# Substitutions in a minibinder against a bacterial NUDIX domain-containing protein

The target is a bacterial NUDIX domain-containing protein.

Target sequence: MHDNELWQKYEQNGTPTQGIGYSPAEFKSHPDEVMGNSHIWFWKKDATDSPEILLQKRSMTKVSKPGMFHISAGGHINIGESPVVAAVRETVEEMGININPSKLYYVGSMRIVRINPNSIVNVYLYELKGDEKFEYLDGEVDSVEWRSLENFKMITQSPNEYNLVDQGSPYFSYVIDALEHISKD

Starting binder sequence: MELTEEEKKEILEELKKDFPDYEEVSEEEAKRILRERREEYEVWGIAVEKDKNGKVFWFLVFRKKK

All structures and outcomes here are computed predictions, and none has been checked by experiment.

## Trial 1: E14→D and I46→E

Together, E14→D in the binder's first helix and I46→E in its first strand are predicted to leave stability essentially unchanged. One shortens an acidic side chain, and the other replaces a hydrophobic one with a charge. Neither design settles into a reliable position on the target, so there are no contacts to compare. The starting design remains the template, the best design so far and the basis for the next trial.

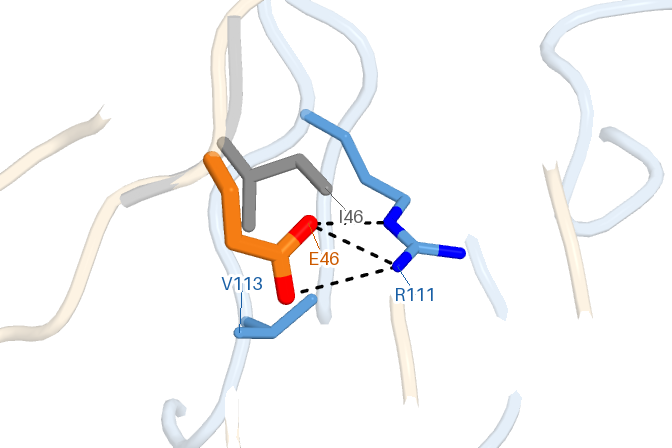
I46→E near target R111 and V113, with the old side chain in gray, the new one in orange and target residues in blue. Throughout, dashed lines are the polar contacts of just the one model drawn; the text follows the consensus of the predictions, so the two can differ.

## Trial 2: F19→S and G45→E

Pairing F19→S in a binder loop with G45→E in the first strand makes no appreciable difference to predicted stability. Removing an aromatic ring and adding another acid still gives no well-defined complex, and the template stays as it is.

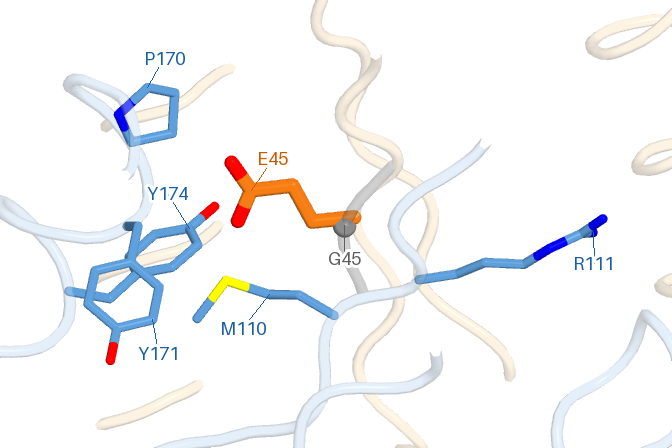
G45→E with target M110, R111, P170, Y171 and Y174.

## Trial 3: G45→N and L60→P

G45→N and L60→P, in the binder's first and second strands, are predicted to stabilize the complex greatly. A defined interface now appears. Binder N45 forms backbone hydrogen bonds with target S109 and R111, as neighboring strands do in a β-sheet. It also packs against target M110 and Y174 and hydrogen-bonds to that tyrosine, while binder P60 only grazes Y174.

Asparagine's small, neutral amide plausibly suits a site where a polar hydroxyl lies among hydrophobic groups, although this trial cannot divide the credit between the substitutions. Both enter the template.

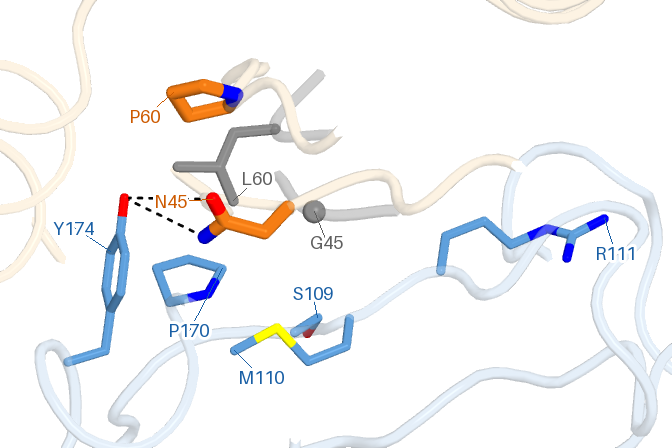
G45→N and L60→P with target S109, M110, R111, P170 and Y174.

## Trial 4: A47→P

A47→P, further along the first strand, is predicted to destabilize the complex. Binder A47 makes backbone hydrogen bonds with target R111 and V113 and rests against I112, whereas proline keeps only a light touch on R111. Binder E49 gains contact with target R114, but binder E27 and V56 lose target Y174 and I115, respectively.

Proline has no backbone NH to donate, and the lost strand pairing probably goes uncompensated here. The template keeps A47.

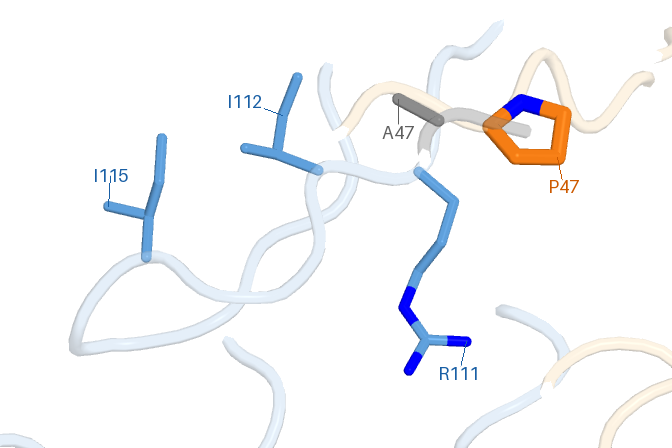
A47→P with target R111, I112 and I115.

## Trial 5: L15→T, K31→R and L34→H

The combination of L15→T, K31→R and L34→H is predicted to destabilize the complex severely, leaving no dependable binding arrangement. Binder L15 has no consistent target contact, but the other two residues sit at the interface on the second helix. K31 hydrogen-bonds to target S173 and lies along Y174 and D177, while L34 nestles against target Y106, V107 and Y174.

A polar histidine may suit that hydrophobic patch poorly, though the bulkier arginine or the threonine could also contribute. None is kept.

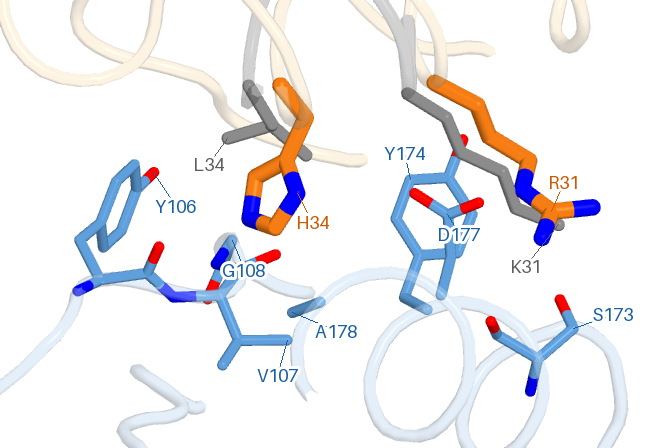
L34→H and K31→R laid onto the template's pose, with target Y106, V107, S173, Y174 and D177.

## Trial 6: L34→F

On its own, L34→F is predicted to destabilize the complex strongly. Phenylalanine still reaches target Y174 and touches G108, but gives up leucine's packing against Y106 and V107. Target Y174 also loses its contact with binder E27 and its hydrogen bond with binder N45.

Hydrophobicity alone therefore seems insufficient: the site appears to need leucine's compact, branched shape. L34 stays.

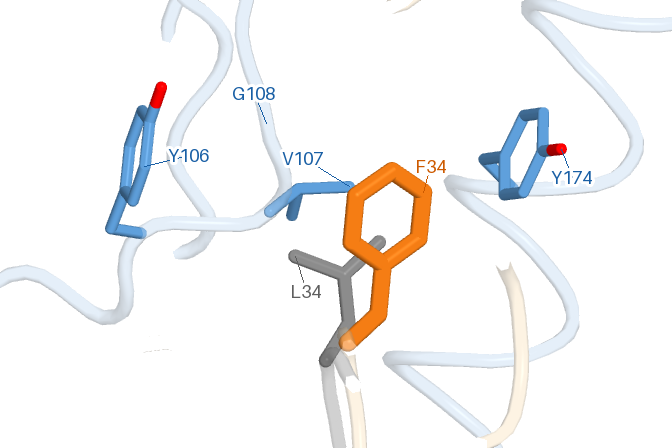
L34→F with target Y106, V107, G108 and Y174.

## Trial 7: L15→F, F19→I and L34→R

With L15→F, F19→I and L34→R, the prediction is a greatly destabilized complex with no clear pose. In the template, binder L15 lacks a lasting target contact, F19 leans on target N13, and L34 occupies the patch by target Y106, V107 and Y174.

A long, charged arginine is a plausible misfit there, in line with the other replacements of L34, but its effect is not isolated. The template is unchanged.

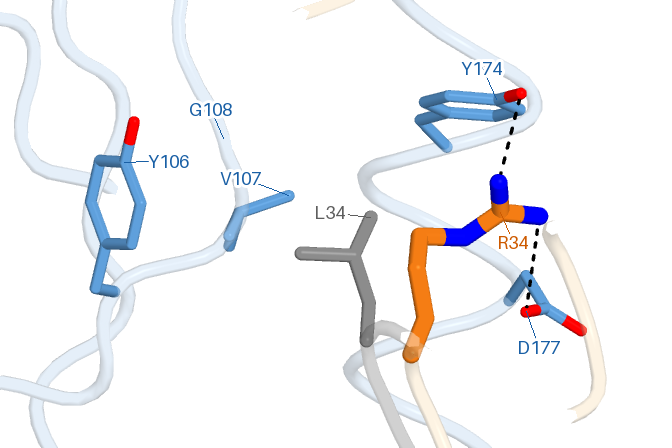
L34→R with target Y106, V107, G108, Y174 and D177.

## Trial 8: N45→P

N45→P is predicted to destabilize the complex. Proline preserves the packing against target M110 and Y174, but the backbone hydrogen bonds to S109 and R111 disappear, as does the hydrogen bond to Y174. Binder E27 and R38 also lose their hydrogen bonds to target S173 and Y105, respectively.

Packing apparently cannot replace asparagine's polar interactions, so N45 is retained.

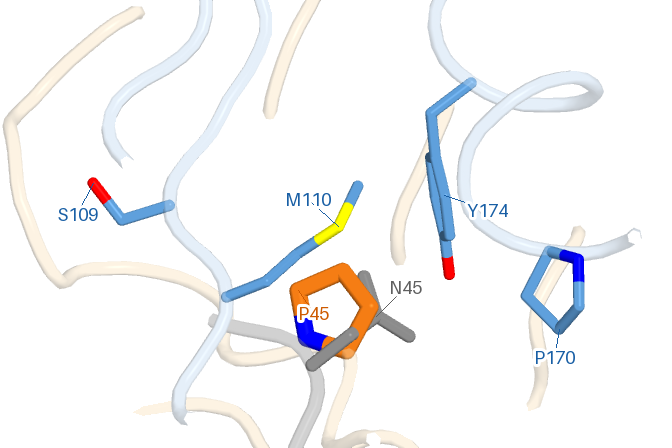
N45→P with target S109, M110, P170 and Y174.

## Trial 9: R38→W

In the loop after the binder's second helix, R38→W is predicted to destabilize the complex. Arginine both lies against target Y105 and hydrogen-bonds to it, while tryptophan contacts Y106 instead. A flexible side chain with a polar tip probably reaches Y105 more easily than a rigid ring system can. The template keeps R38.

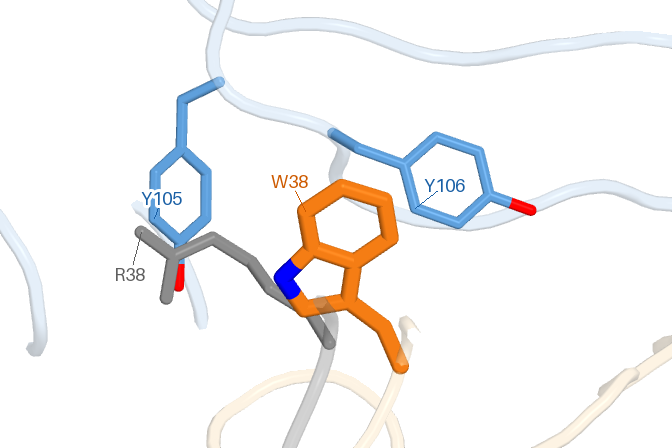
R38→W with target Y105 and Y106.

## Trial 10: L15→V, F19→E and R35→Q

A large destabilization is predicted for L15→V, F19→E and R35→Q together. Binder R35, on the second helix, forms a salt bridge with target D177 and packs against H181, whereas neutral glutamine merely brushes D177. Binder E19 keeps the contact with target N13, and V15 just reaches target R111. A new salt bridge between binder E10 and target R114 comes with lost contacts from binder E27 and K31 to the target helix.

Losing the positive charge opposite D177 is a likely cause, though the other substitutions may share responsibility. All three are discarded.

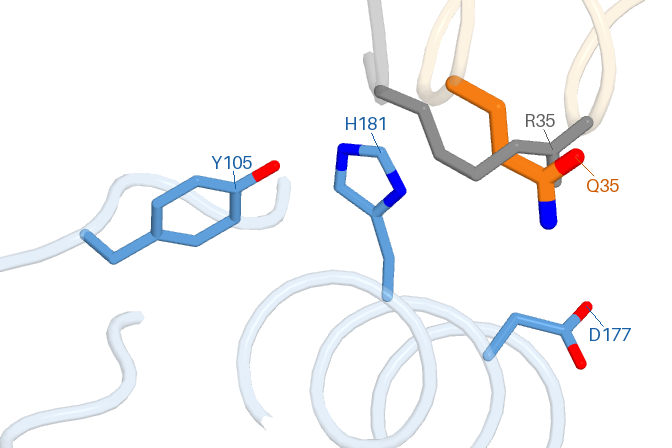
R35→Q with target Y105, D177 and H181.

## Trial 11: E24→P

E24→P, in the loop before the binder's second helix, is predicted to stabilize the complex. Neither residue makes sustained contact with the target, and binder A47 even loses its packing against target I112, so the contacts do not explain the gain. Proline may stiffen the loop in a useful conformation. P24 joins the template.

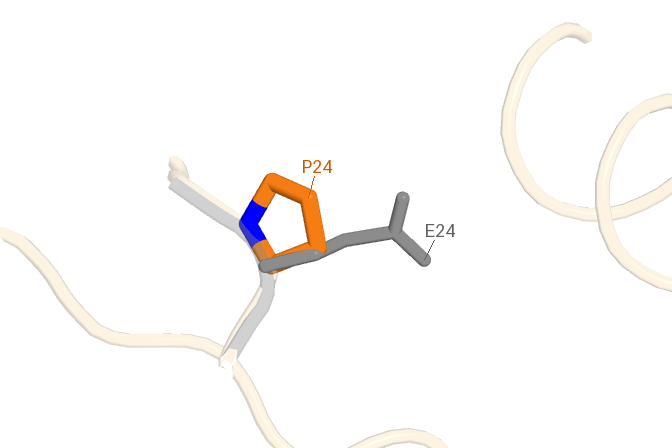
E24→P, with no target residue close enough to be drawn.

## Trial 12: N45→I

N45→I is predicted to destabilize the complex sharply. Isoleucine keeps the backbone bonds to target S109 and R111 and the packing against M110 and Y174. It loses the hydrogen bond to Y174 and the contact that N45 makes with target P170 in this template. Binder E27 also disengages from target S173 and Y174, and binder L34 from target Y106, although binder R38 gains a hydrogen bond to that residue's backbone.

Proline and isoleucine both lack a polar side chain to meet Y174, which suggests that asparagine's amide matters in addition to strand pairing. N45 stays.

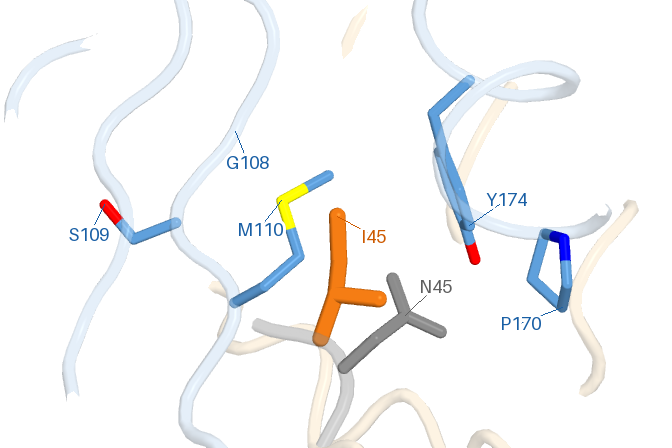
N45→I with target G108, S109, M110, P170 and Y174.

## Trial 13: A47→P

Made in the template that now carries P24, A47→P is predicted to destabilize the complex greatly. The backbone hydrogen bonds to target R111 and V113 again give way to simple contact with R111. Binder D18, F19 and R38 lose interactions with target Q12, R111 and Y105, respectively. A new contact between binder V56 and target R114 apparently offers too little in return, and A47 is kept.

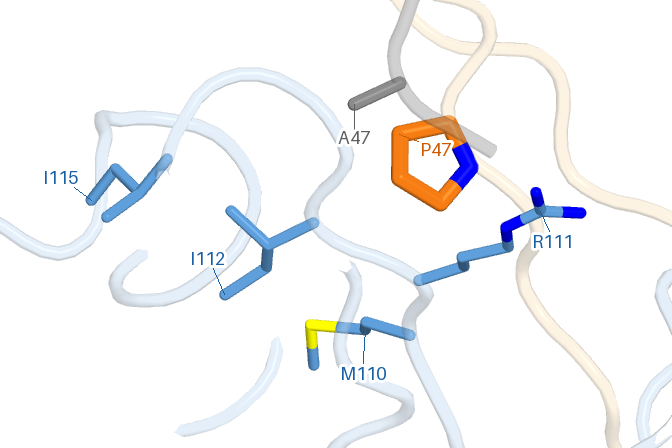
A47→P with target M110, R111, I112 and I115.

## Trial 14: F19→Y

F19→Y is predicted to destabilize the complex. In this template, binder F19 lies against target Q12, N13 and R111. Tyrosine retains only N13, and binder D18 also slips away from target Q12. The added hydroxyl finds no hydrogen-bond partner on the target and may displace the ring. The template keeps F19.

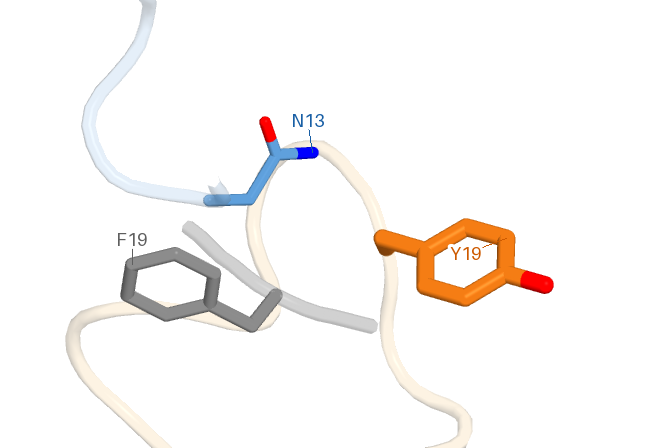
F19→Y beside target N13, with the old binder laid onto the new pose.

## Trial 15: D18→E, E42→M and V43→F

Combining D18→E, E42→M and V43→F is predicted to destabilize the complex so much that no reliable pose remains. In the template, binder D18 touches target Q12 from the first helix. On the first strand, binder E42 rests against target Y106, and V43 makes backbone hydrogen bonds with target Y106 and S109.

Phenylalanine can offer the same backbone bonds, but its bulk might push the strands out of alignment. The three effects cannot be separated, and none of the substitutions is carried forward.

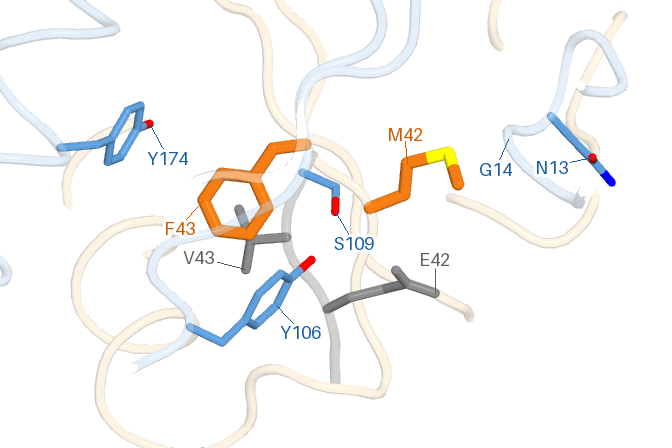
V43→F and E42→M with target N13, G14, Y106, S109 and Y174.

## Trial 16: F19→T, W44→F and I46→E

For F19→T, W44→F and I46→E, the predicted result is a severely destabilized complex without a defined pose. All three original binder residues pack against target R111. F19 also reaches target Q12 and N13, while W44 spans target G14, S109 and I120.

Smaller or charged replacements probably dismantle this shared nonpolar cluster, though no single one can be blamed. The template stands.

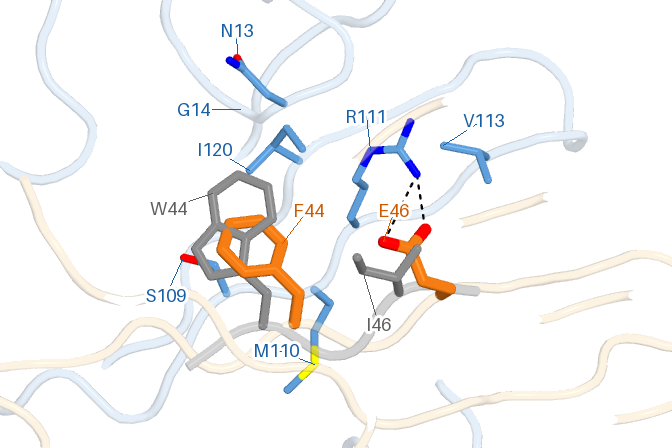
W44→F and I46→E with target N13, G14, S109, R111, V113 and I120.

## Trial 17: Y22→W, A47→P and F57→Y

Together, Y22→W, A47→P and F57→Y are predicted to stabilize the complex. Binder Y22, in a loop, only skims target N13, whereas W22 hydrogen-bonds to its backbone, presumably through the indole NH. Binder D21 gains a hydrogen bond to target N13, W44 packs against that same residue, and W58 meets target I112. Binder D18 and F19 lose contacts with this target loop.

Binder P47 again forfeits the backbone bonds to target R111 and V113, and Y57 on the second strand, like F57, has no regular target contact. Because A47→P alone is unfavorable, the new interactions may offset its cost, but neither companion substitution is tested alone. All three enter the template.

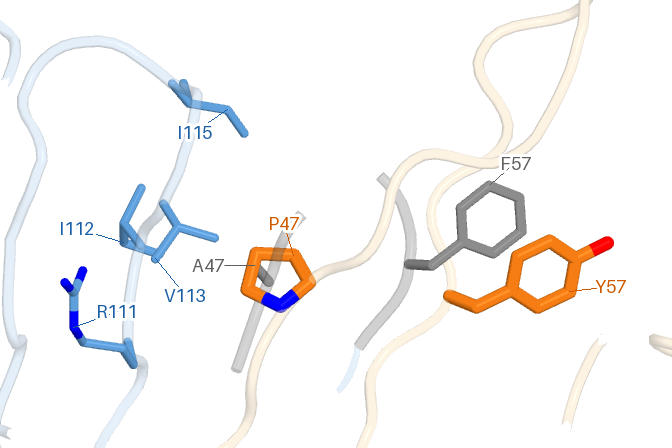
A47→P and F57→Y with target R111, I112, V113 and I115.

## Trial 18: F19→E and A30→Y

F19→E with A30→Y is predicted to destabilize the complex heavily, and the binder no longer has a settled position. Binder F19 now only lightly contacts target Q12, R111 and V113, while A30 on the second helix sits against target Y174.

Tyrosine may be too large for alanine's space, and glutamate may disturb the packing around the binder's loop. Either could account for the result, and neither is kept.

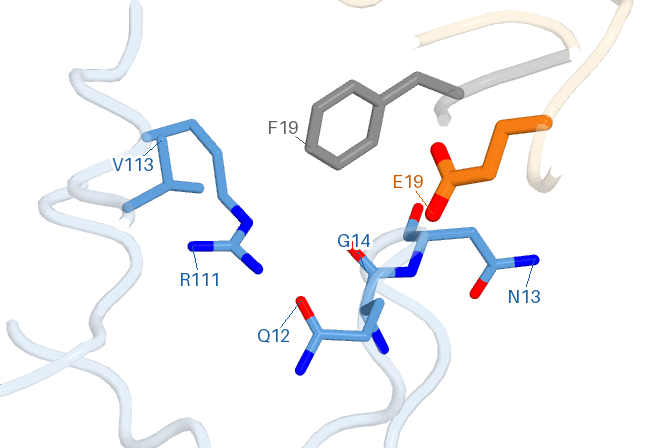
F19→E laid onto the template's pose, with target Q12, N13, G14, R111 and V113.

## The final design

The best design is the template from trial 17, carrying Y22→W, E24→P, G45→N, A47→P, F57→Y and L60→P. It has a confidently modelled interface and is predicted to form a far more stable complex than the starting design.

Final binder sequence: MELTEEEKKEILEELKKDFPDWEPVSEEEAKRILRERREEYEVWNIPVEKDKNGKVYWFPVFRKKK

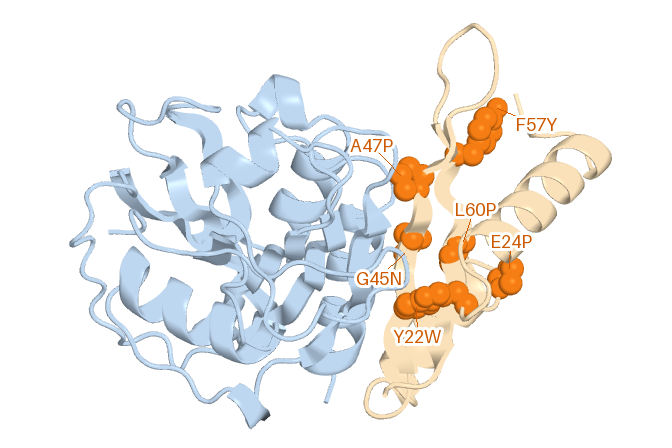
The final complex, with the target in pale blue, the binder in pale orange and side chains that differ from the start as orange spheres.

## What the predictions favor against this target

The predictions favor a binder strand that pairs with target S109 and R111 through the backbones of V43 and N45. Position 45 does best with asparagine, which also hydrogen-bonds to target Y174. Beside it, binder W44 and I46 supply large nonpolar surfaces against target R111.

The binder's second helix covers the target helix. Binder E27, a small A30 and an aliphatic L34 surround target Y174, with L34 also reaching Y106 to G108. Binder K31 hydrogen-bonds to target S173, and positively charged R35 pairs with target D177. At the edges, binder R38 lies against target Y105, D21, W22 and R63 hydrogen-bond to target N13, and W58 packs among target M110, I112, S169 and P170. Away from the interface, proline is favored at binder position 24.

The clearest substitutions to avoid in the binder are proline or isoleucine at 45, phenylalanine at 34, tryptophan at 38 and tyrosine at 19. Polar residues at 34, loss of charge at 35 and extra bulk at 30 or 43 are also suspect, though they are tested only in combinations. Proline at 47 is predicted to destabilize the complex by itself and is favored only in the design that also carries W22 and Y57.